User: The target is a quercetin dioxygenase-like cupin family protein from Alphaproteobacteria.

Target sequence: MALAHAKPGEVIGLRDEQVGATRTAALVKTSSFEAVRLGVQAGREIPWHHVPKELTLFCISGDVVLRLETREIQLRAGDWVFLEGGARHALSAHVDSTLLLTIML

Starting binder: QNFYGFEAIHALQYQIYKADALGDEKMQKEVVKAYRKMLKEAEKSGDKDKVNFLKWLKEEYAEDFPEFRQ

Modelled complex:
């Protein structure tokens, strides 16, 4: 089955029961933004990096720590945060976690 | 310049997710080639964050892309 990017107006379900726990899936890339359903397994870490423009993270399920140079931010299911362009960050998961990542272009 | 480098890495990450989901062998080979070029450039520039992120990216997708196992 071919993976289809989301079309304008198309409803995409992101709950674990609809996609599968910790599975990463590309959702859409437009001229303005990229969106990814990001899966991070318990005990795993996405290492330090940054992107040039704003990004947002919404924790769909699980429990993650978002590390910034100056502090750590806890994200649990339902929590949302955004970062300015250029902000170095790393992300680690205490349990299998799923997030919606949106990156401005 | 490092700022732009990470934007390119995120673009590559998106293409990896897409190539994996589609199972497109030609796209997978193109992604691996782009990855190797990015890693070589990051190592030459001494950008440790970029090198570490690229190595993590390879490890994350090693089972899906045979050429990443090399």
């Amino acid at each position: 089955m071919a993976l289809a990017h989301a079309k304008p107006g198309e409803v995409i379900g992101l709950r674990d029961e609809q996609v599968g726990a910790t599975r990463t899936a590309a959702l859409v890339k437009t001229s303005s933004f990229e969106a990814v359903r990001l899966g991070v397994q318990a005990g795993r870490e996405i290492p330090w990096h940054h992107v040039p423009k704003e990004l947002t993270l919404f924790c769909i399920s699980g429990d993650v720590v978002l590390r910034l140079e100056t502090r750590e931010i806890q994200l649990r299911a339902g929590d949302w945060v955004f970062l300015e362009g250029g902000a170095r960050h790393a992300l680690s998961a205490h349990v299998d976690s799923t997030l919606l990542l949106t990156i401005m272009l | 310049q490092n700022f732009y480098g990470f934007e390119a890495i995120h673009a590559l990450q998106y293409q990896i997710y897409k190539a994996d989901a589609l199972g497109d062998e030609k796209m997978q080979k193109e992604v691996v080639k782009a990855y190797r070029k990015m890693l070589k450039e990051a190592e030459k520039s001494g950008d440790k964050d970029k090198v570490n992120f690229l190595k993590w990216l390879k490890e994350e997708y090693a089972e899906d892309f045979p050429e990443f196992r090399q």

Model: All structures and binding effects discussed here are computed predictions, not measurements.

User: What does the binder edit Q13A do?

Model: Q13, in helix 1, has no stable target contact. The edit brings a predicted gain and becomes the template. A13 makes no contact either, but the binder's H10 reaches target P52 and its Y14 adds target V36 and a hydrogen bond to the V28 backbone, while its F6 loses target H49. Alanine may favor the helix and help it settle.

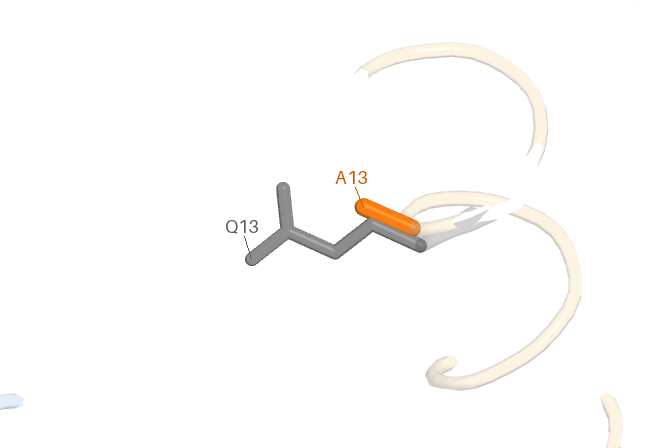
Q13A, with the old side chain gray and the new one orange; target residues, blue in the close-ups, are too distant to appear here. Each close-up shows one of several predicted models, with close polar atoms joined by dashes; the discussion ignores those that don't recur across predictions.

User: And A21Q+E59D?

Model: Neither position engages the target steadily. By the model, the variant is more likely to bind, and it becomes the template. Q21 hydrogen-bonds to the target backbone at L3 and A26 and rests against A25 and A26. D59 stays unengaged, so glutamine's reach is the likelier cause, though it is not tested alone.

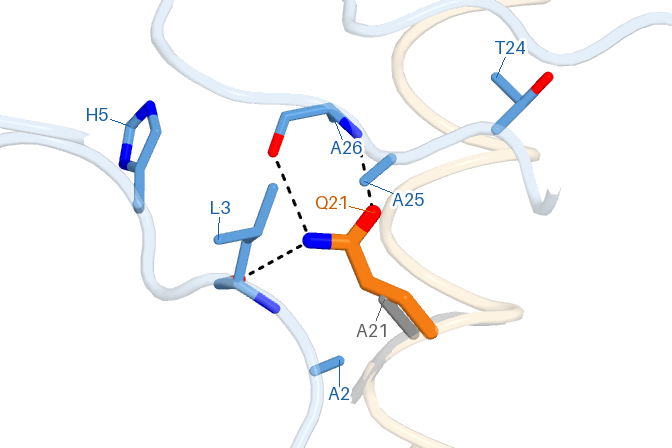
A21Q beside target L3, A25 and A26.

User: What about Y14M+Y17F+D49E?

Model: Y14 hydrogen-bonds to target H5 and the backbone of V28 and K29, and lies across A26, V28, K29, E34 and V36. Y17 touches target T24 and V36; D49 meets target W48 and forms a salt bridge with R88. The predicted loss is large. F17 and E49 preserve their contacts, but M14 keeps only target E34 and V36, which points to the missing tyrosine.

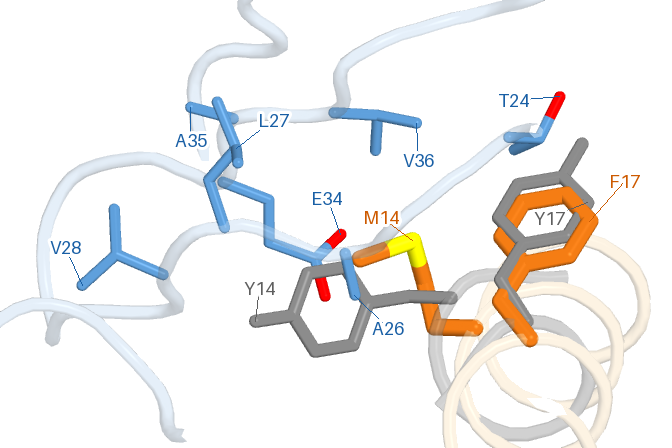
Y14M+Y17F near target T24, V28, E34 and V36.

User: How does H10L fare?

Model: H10 sits against target V51, P52 and I103. The variant is far less likely to bind, by the model. It has no reliable docked position, so this template seems to depend on histidine's shape or polarity.

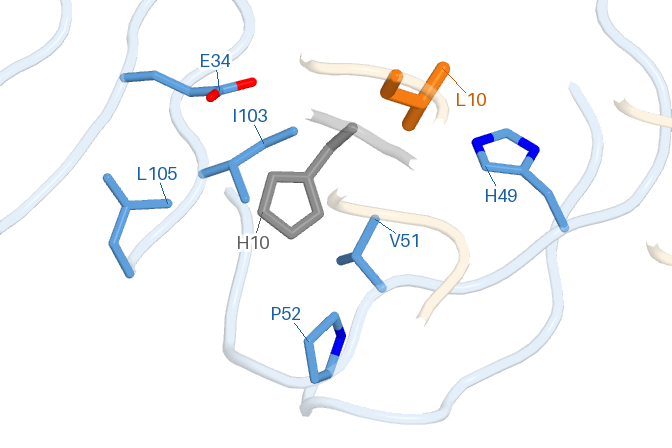
H10L overlaid on the template's pose, near target V51, P52 and I103.

User: And D20G+E60N?

Model: D20 forms a salt bridge with target R23, and E60 with target R44. A large predicted loss follows, with no trustworthy placement. Both charge pairs are removed, and glycine may also loosen helix 1.

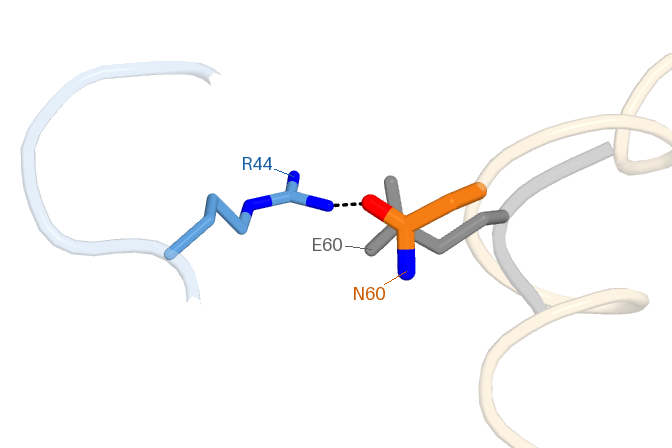
E60N beside target R44.

User: What happens with Y14V+F53H?

Model: Y14 covers the target strands around V28 and E34, while F53, in helix 3, lies on target I46, P47 and H49. The model finds binding much less likely and cannot dock the variant with confidence. Valine lacks tyrosine's reach and histidine is more polar than phenylalanine; either could matter.

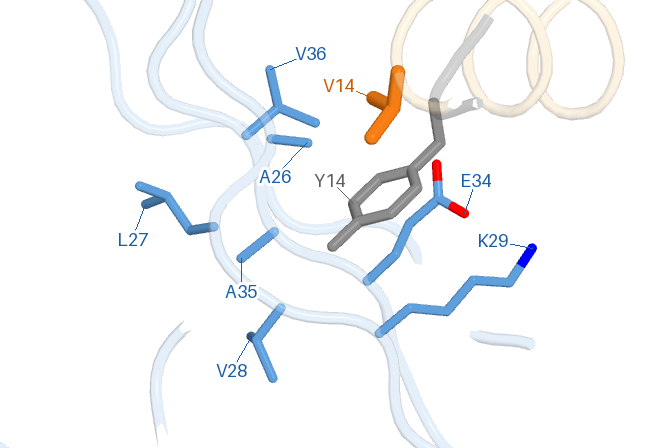
Y14V overlaid on the template's pose, near target V28, K29 and E34.

User: And D49R+Y61W?

Model: D49 contacts target W48 and R88; Y61 touches target R23 and hydrogen-bonds to T24. This is a large predicted loss. No convincing complex emerges, perhaps because arginine repels target R88 or tryptophan is too bulky.

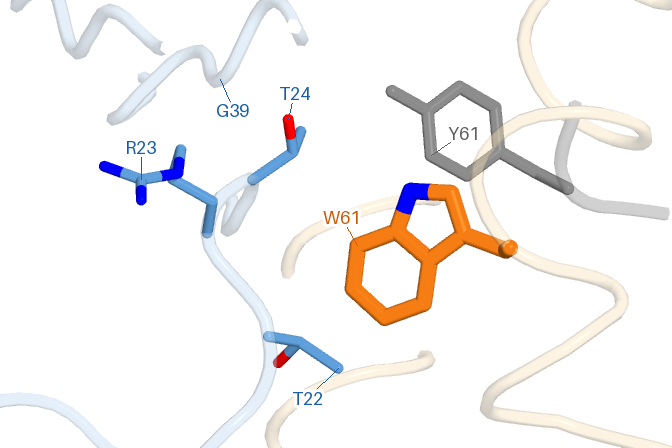
Y61W near target R23 and T24.

User: What does I9A+K18V do?

Model: I9 grazes target H50, and K18 brushes target H5 and A26. The pair is less likely to bind, by the model. A9 loses its light contact and V18 still only skims the same residues, while the binder's F53 leaves target P47. With other contacts gained and lost too, the cause is unclear.

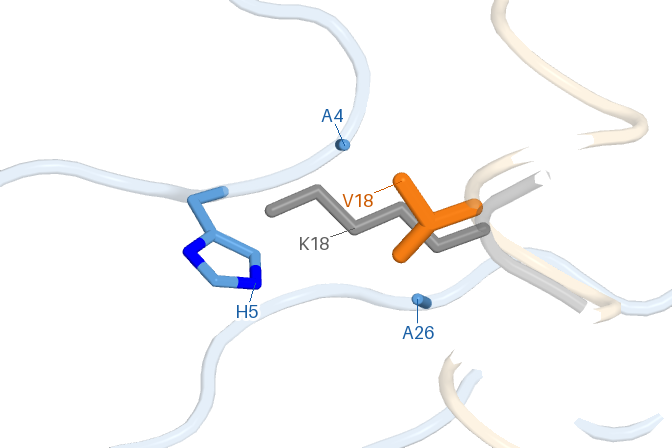
K18V near target H5 and A26.

User: What about F6W+K18L?

Model: In this template F6 has no lasting contact, and K18 only brushes target H5 and A26. The result is a predicted gain, and both edits enter the template. W6 lies against target H49 and H50, and L18 against L3, H5 and A26. The binder's H10 trades target P52 and I103 for H49 and a hydrogen bond to the H50 backbone. Added nonpolar contact probably helps, though the two edits cannot be separated.

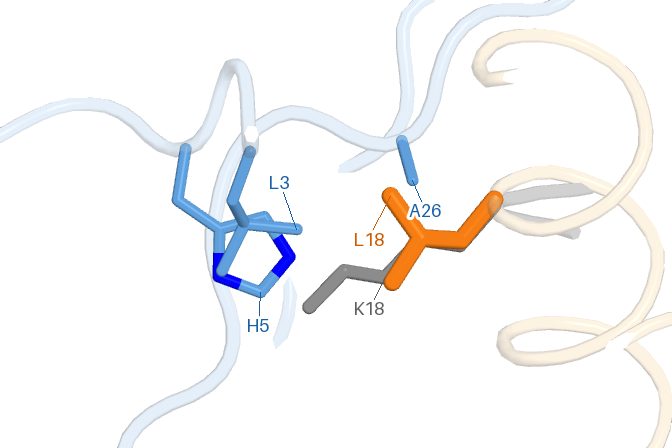
K18L beside target L3, H5 and A26.

User: And W6H+Y14V+F53T?

Model: W6 covers target H49 and H50, Y14 spans the target strands, and F53 touches target I46 and H49. By the model, binding is far less likely. The variant has no dependable pose, plausibly because three aromatic contacts shrink or vanish together.

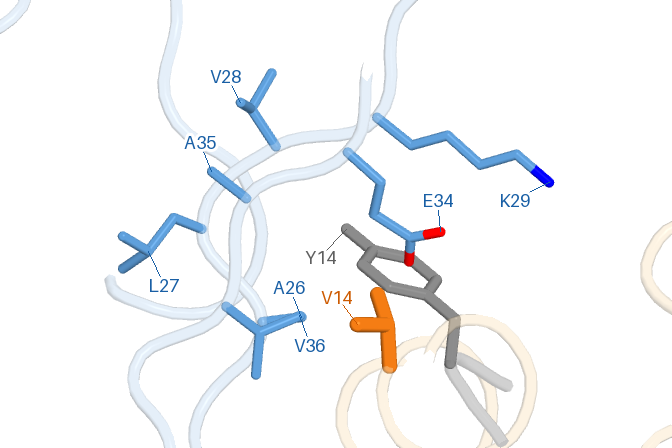
Y14V near target A26, V28, E34 and V36.

User: How about W6S+Y14K+W56V?

Model: W6 and Y14 sit as before; W56 rests on target I46 and P47 and hydrogen-bonds to the E45 backbone. The predicted loss is large, and the binder's placement is uncertain. All three rings are gone, valine cannot make that side-chain hydrogen bond, and lysine may clash in charge with target K29.

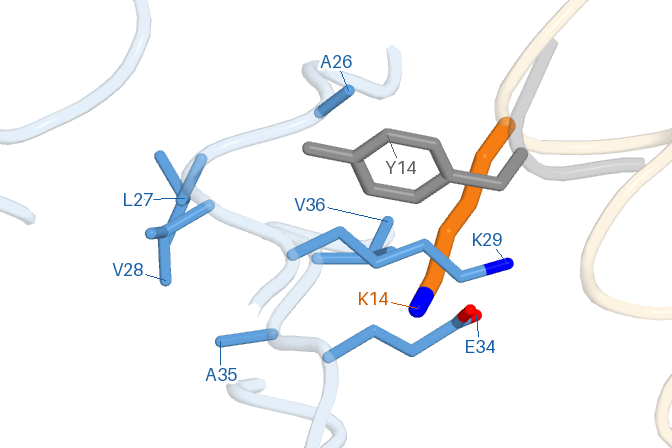
Y14K overlaid on the template's pose, near target V28, K29 and E34.

User: What does F53T do alone?

Model: F53 touches target I46 and H49. This single edit gives a large predicted loss, leaving no credible docking. Threonine is probably too small and polar to cover that stretch.

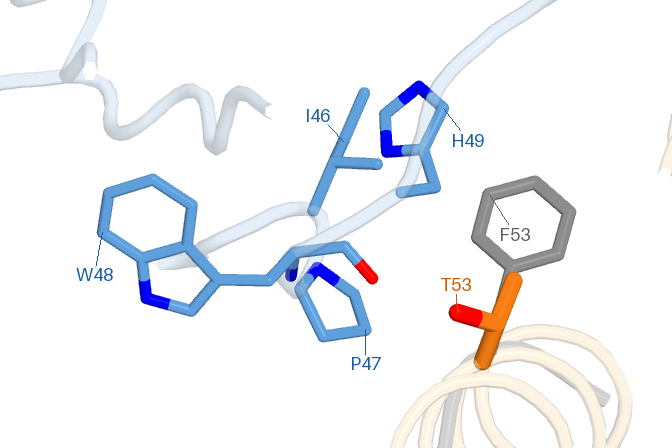
F53T overlaid on the template's pose, near target I46, P47 and H49.

User: And H10L on the present template?

Model: H10 now touches target H49 and V51 and hydrogen-bonds to the H50 backbone. Again the variant is much less likely to bind, by the model. It finds no reliable pose; leucine cannot supply that hydrogen bond, which may matter in this setting.

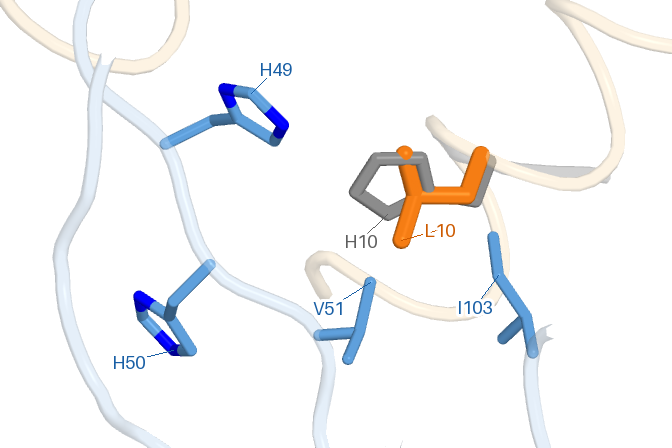
H10L overlaid on the template's pose, near target H49, H50 and V51.

User: What about Y14L+Q21P+L22Q?

Model: Y14 holds its broad patch, Q21 touches target A25 and hydrogen-bonds to the A26 backbone, and L22 meets target L3. A large loss is predicted. L14 retains only target A26, K29 and E34, without hydrogen bonds, and P21 and Q22 disengage. Proline probably distorts the helix as well.

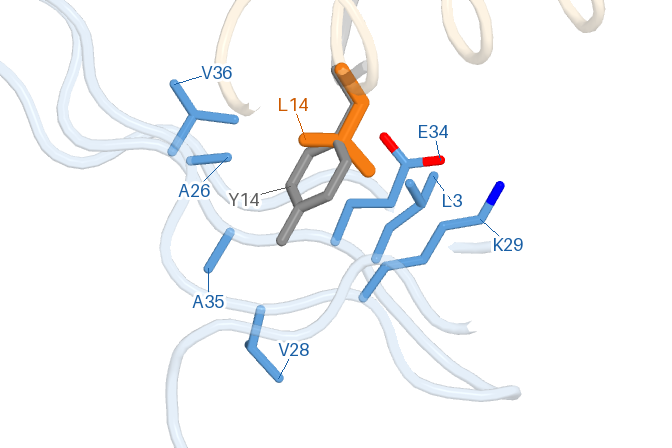
Y14L near target A26, K29 and E34.

User: And W6A+H10Y+D49V?

Model: W6 and H10 lie along the target loop from H49 to V51, and D49 contacts target W48 and R88. The model rates binding far less likely and offers no firm placement. Losing the tryptophan and the salt bridge could each explain it, as could crowding by tyrosine.

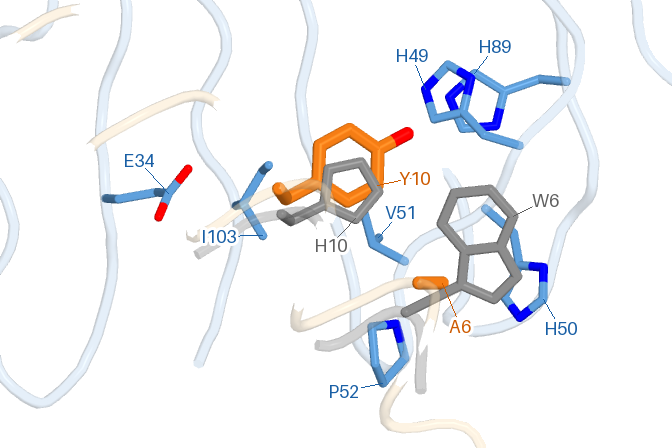
W6A+H10Y overlaid on the template's pose, near target H49, H50 and V51.

User: How does Y17Q+Q21R fare?

Model: Y17 touches target T24 and V36; Q21 touches target A25 and A26. It produces a large predicted loss. Q17 keeps only T24, while R21 retains A25 and the hydrogen bond to the A26 backbone. These small, largely nonpolar target residues may suit the more polar replacements poorly, but the modest contact changes do not fully explain the drop.

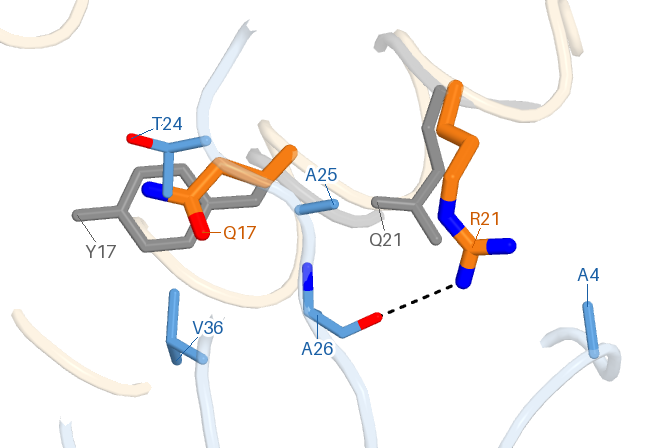
Y17Q+Q21R near target T24, A25, A26 and V36.

User: And W6N?

Model: W6 lies on target H49 and H50. The variant is far less likely to bind, by the model, and its position is unresolved. With only this residue changed, the loop appears to need a broad ring that asparagine cannot replace.

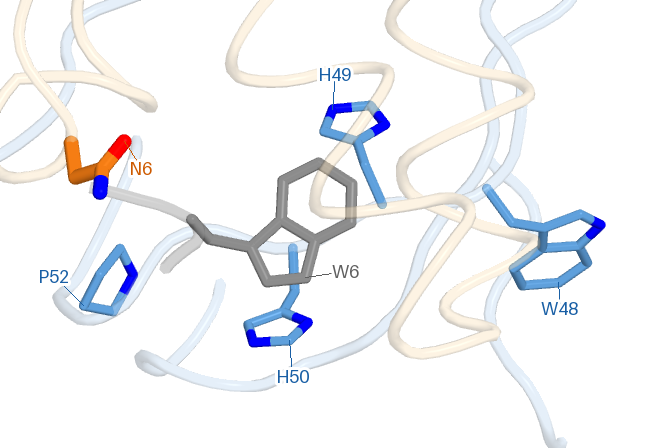
W6N overlaid on the template's pose, near target H49 and H50.

User: What does E7R+E60S do?

Model: E7 touches target P52, and E60 pairs with target R44. This comes out as a predicted loss. R7 still meets P52, but S60 makes no lasting contact. The broken salt bridge is a likely cause, though the charge reversal at position 7 may contribute.

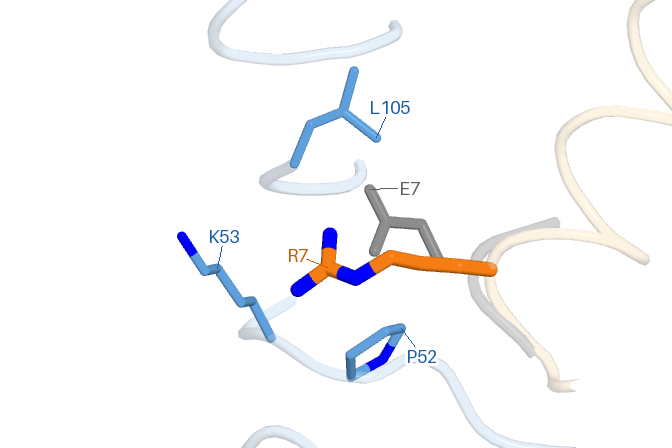
E7R near target P52, K53 and L105.

User: And H10L+Y17I+Y61F?

Model: H10 touches target H49 and V51 and hydrogen-bonds to the H50 backbone, Y17 meets target T24 and V36, and Y61 hydrogen-bonds to T24. By the model, this variant is more likely to bind, and it becomes the template. L10 keeps V51, I17 lies on T24, A25 and A26, and F61 touches T24 without the hydrogen bond. Since H10L alone gives large predicted losses, its partners evidently compensate, perhaps by seating helix 1 differently; the contacts do not settle how.

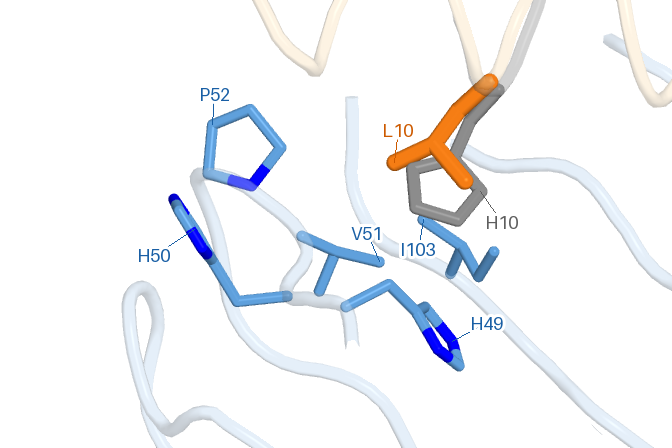
H10L near target H49, H50 and V51.

User: Which design is best overall?

Model: That latest template, carrying F6W+H10L+Q13A+Y17I+K18L+A21Q+Y61F. It shows a large predicted gain over the start, and its modelled interface is confident.

Final binder: QNFYGWEAILALAYQIILADQLGDEKMQKEVVKAYRKMLKEAEKSGDKDKVNFLKWLKDEFAEDFPEFRQ

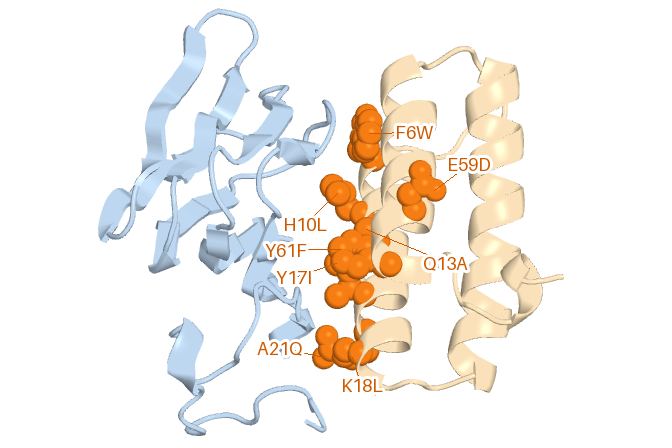
The final complex, with the target pale blue, the binder pale orange and side chains that differ from the start as orange spheres.

User: What does this target want from a binder?

Model: The predictions favor aromatic anchors on two helices. Binder W6 and F53 cover the target stretch from P47 to H50, and each has support from a single edit. Y14 combines broad packing with hydrogen bonds around target H5, V28 and K29, and W56 does likewise at target E45 to P47. Every variant replacing either shows a large predicted loss, though always alongside other edits.

Around target T24 to A26, the model favors nonpolar side chains at binder positions 17 and 18, glutamine at 21 to reach the backbone, and phenylalanine or tyrosine at 61. Acidic residues at binder 49 and 60 complement target R88 and R44. Position 10 depends on context: histidine is preferred to leucine alone, which gives a predicted gain only together with I17 and F61.

The predictions argue against small or polar replacements for the anchors, removing or reversing those acidic charges and, more tentatively, putting glycine or proline in helix 1.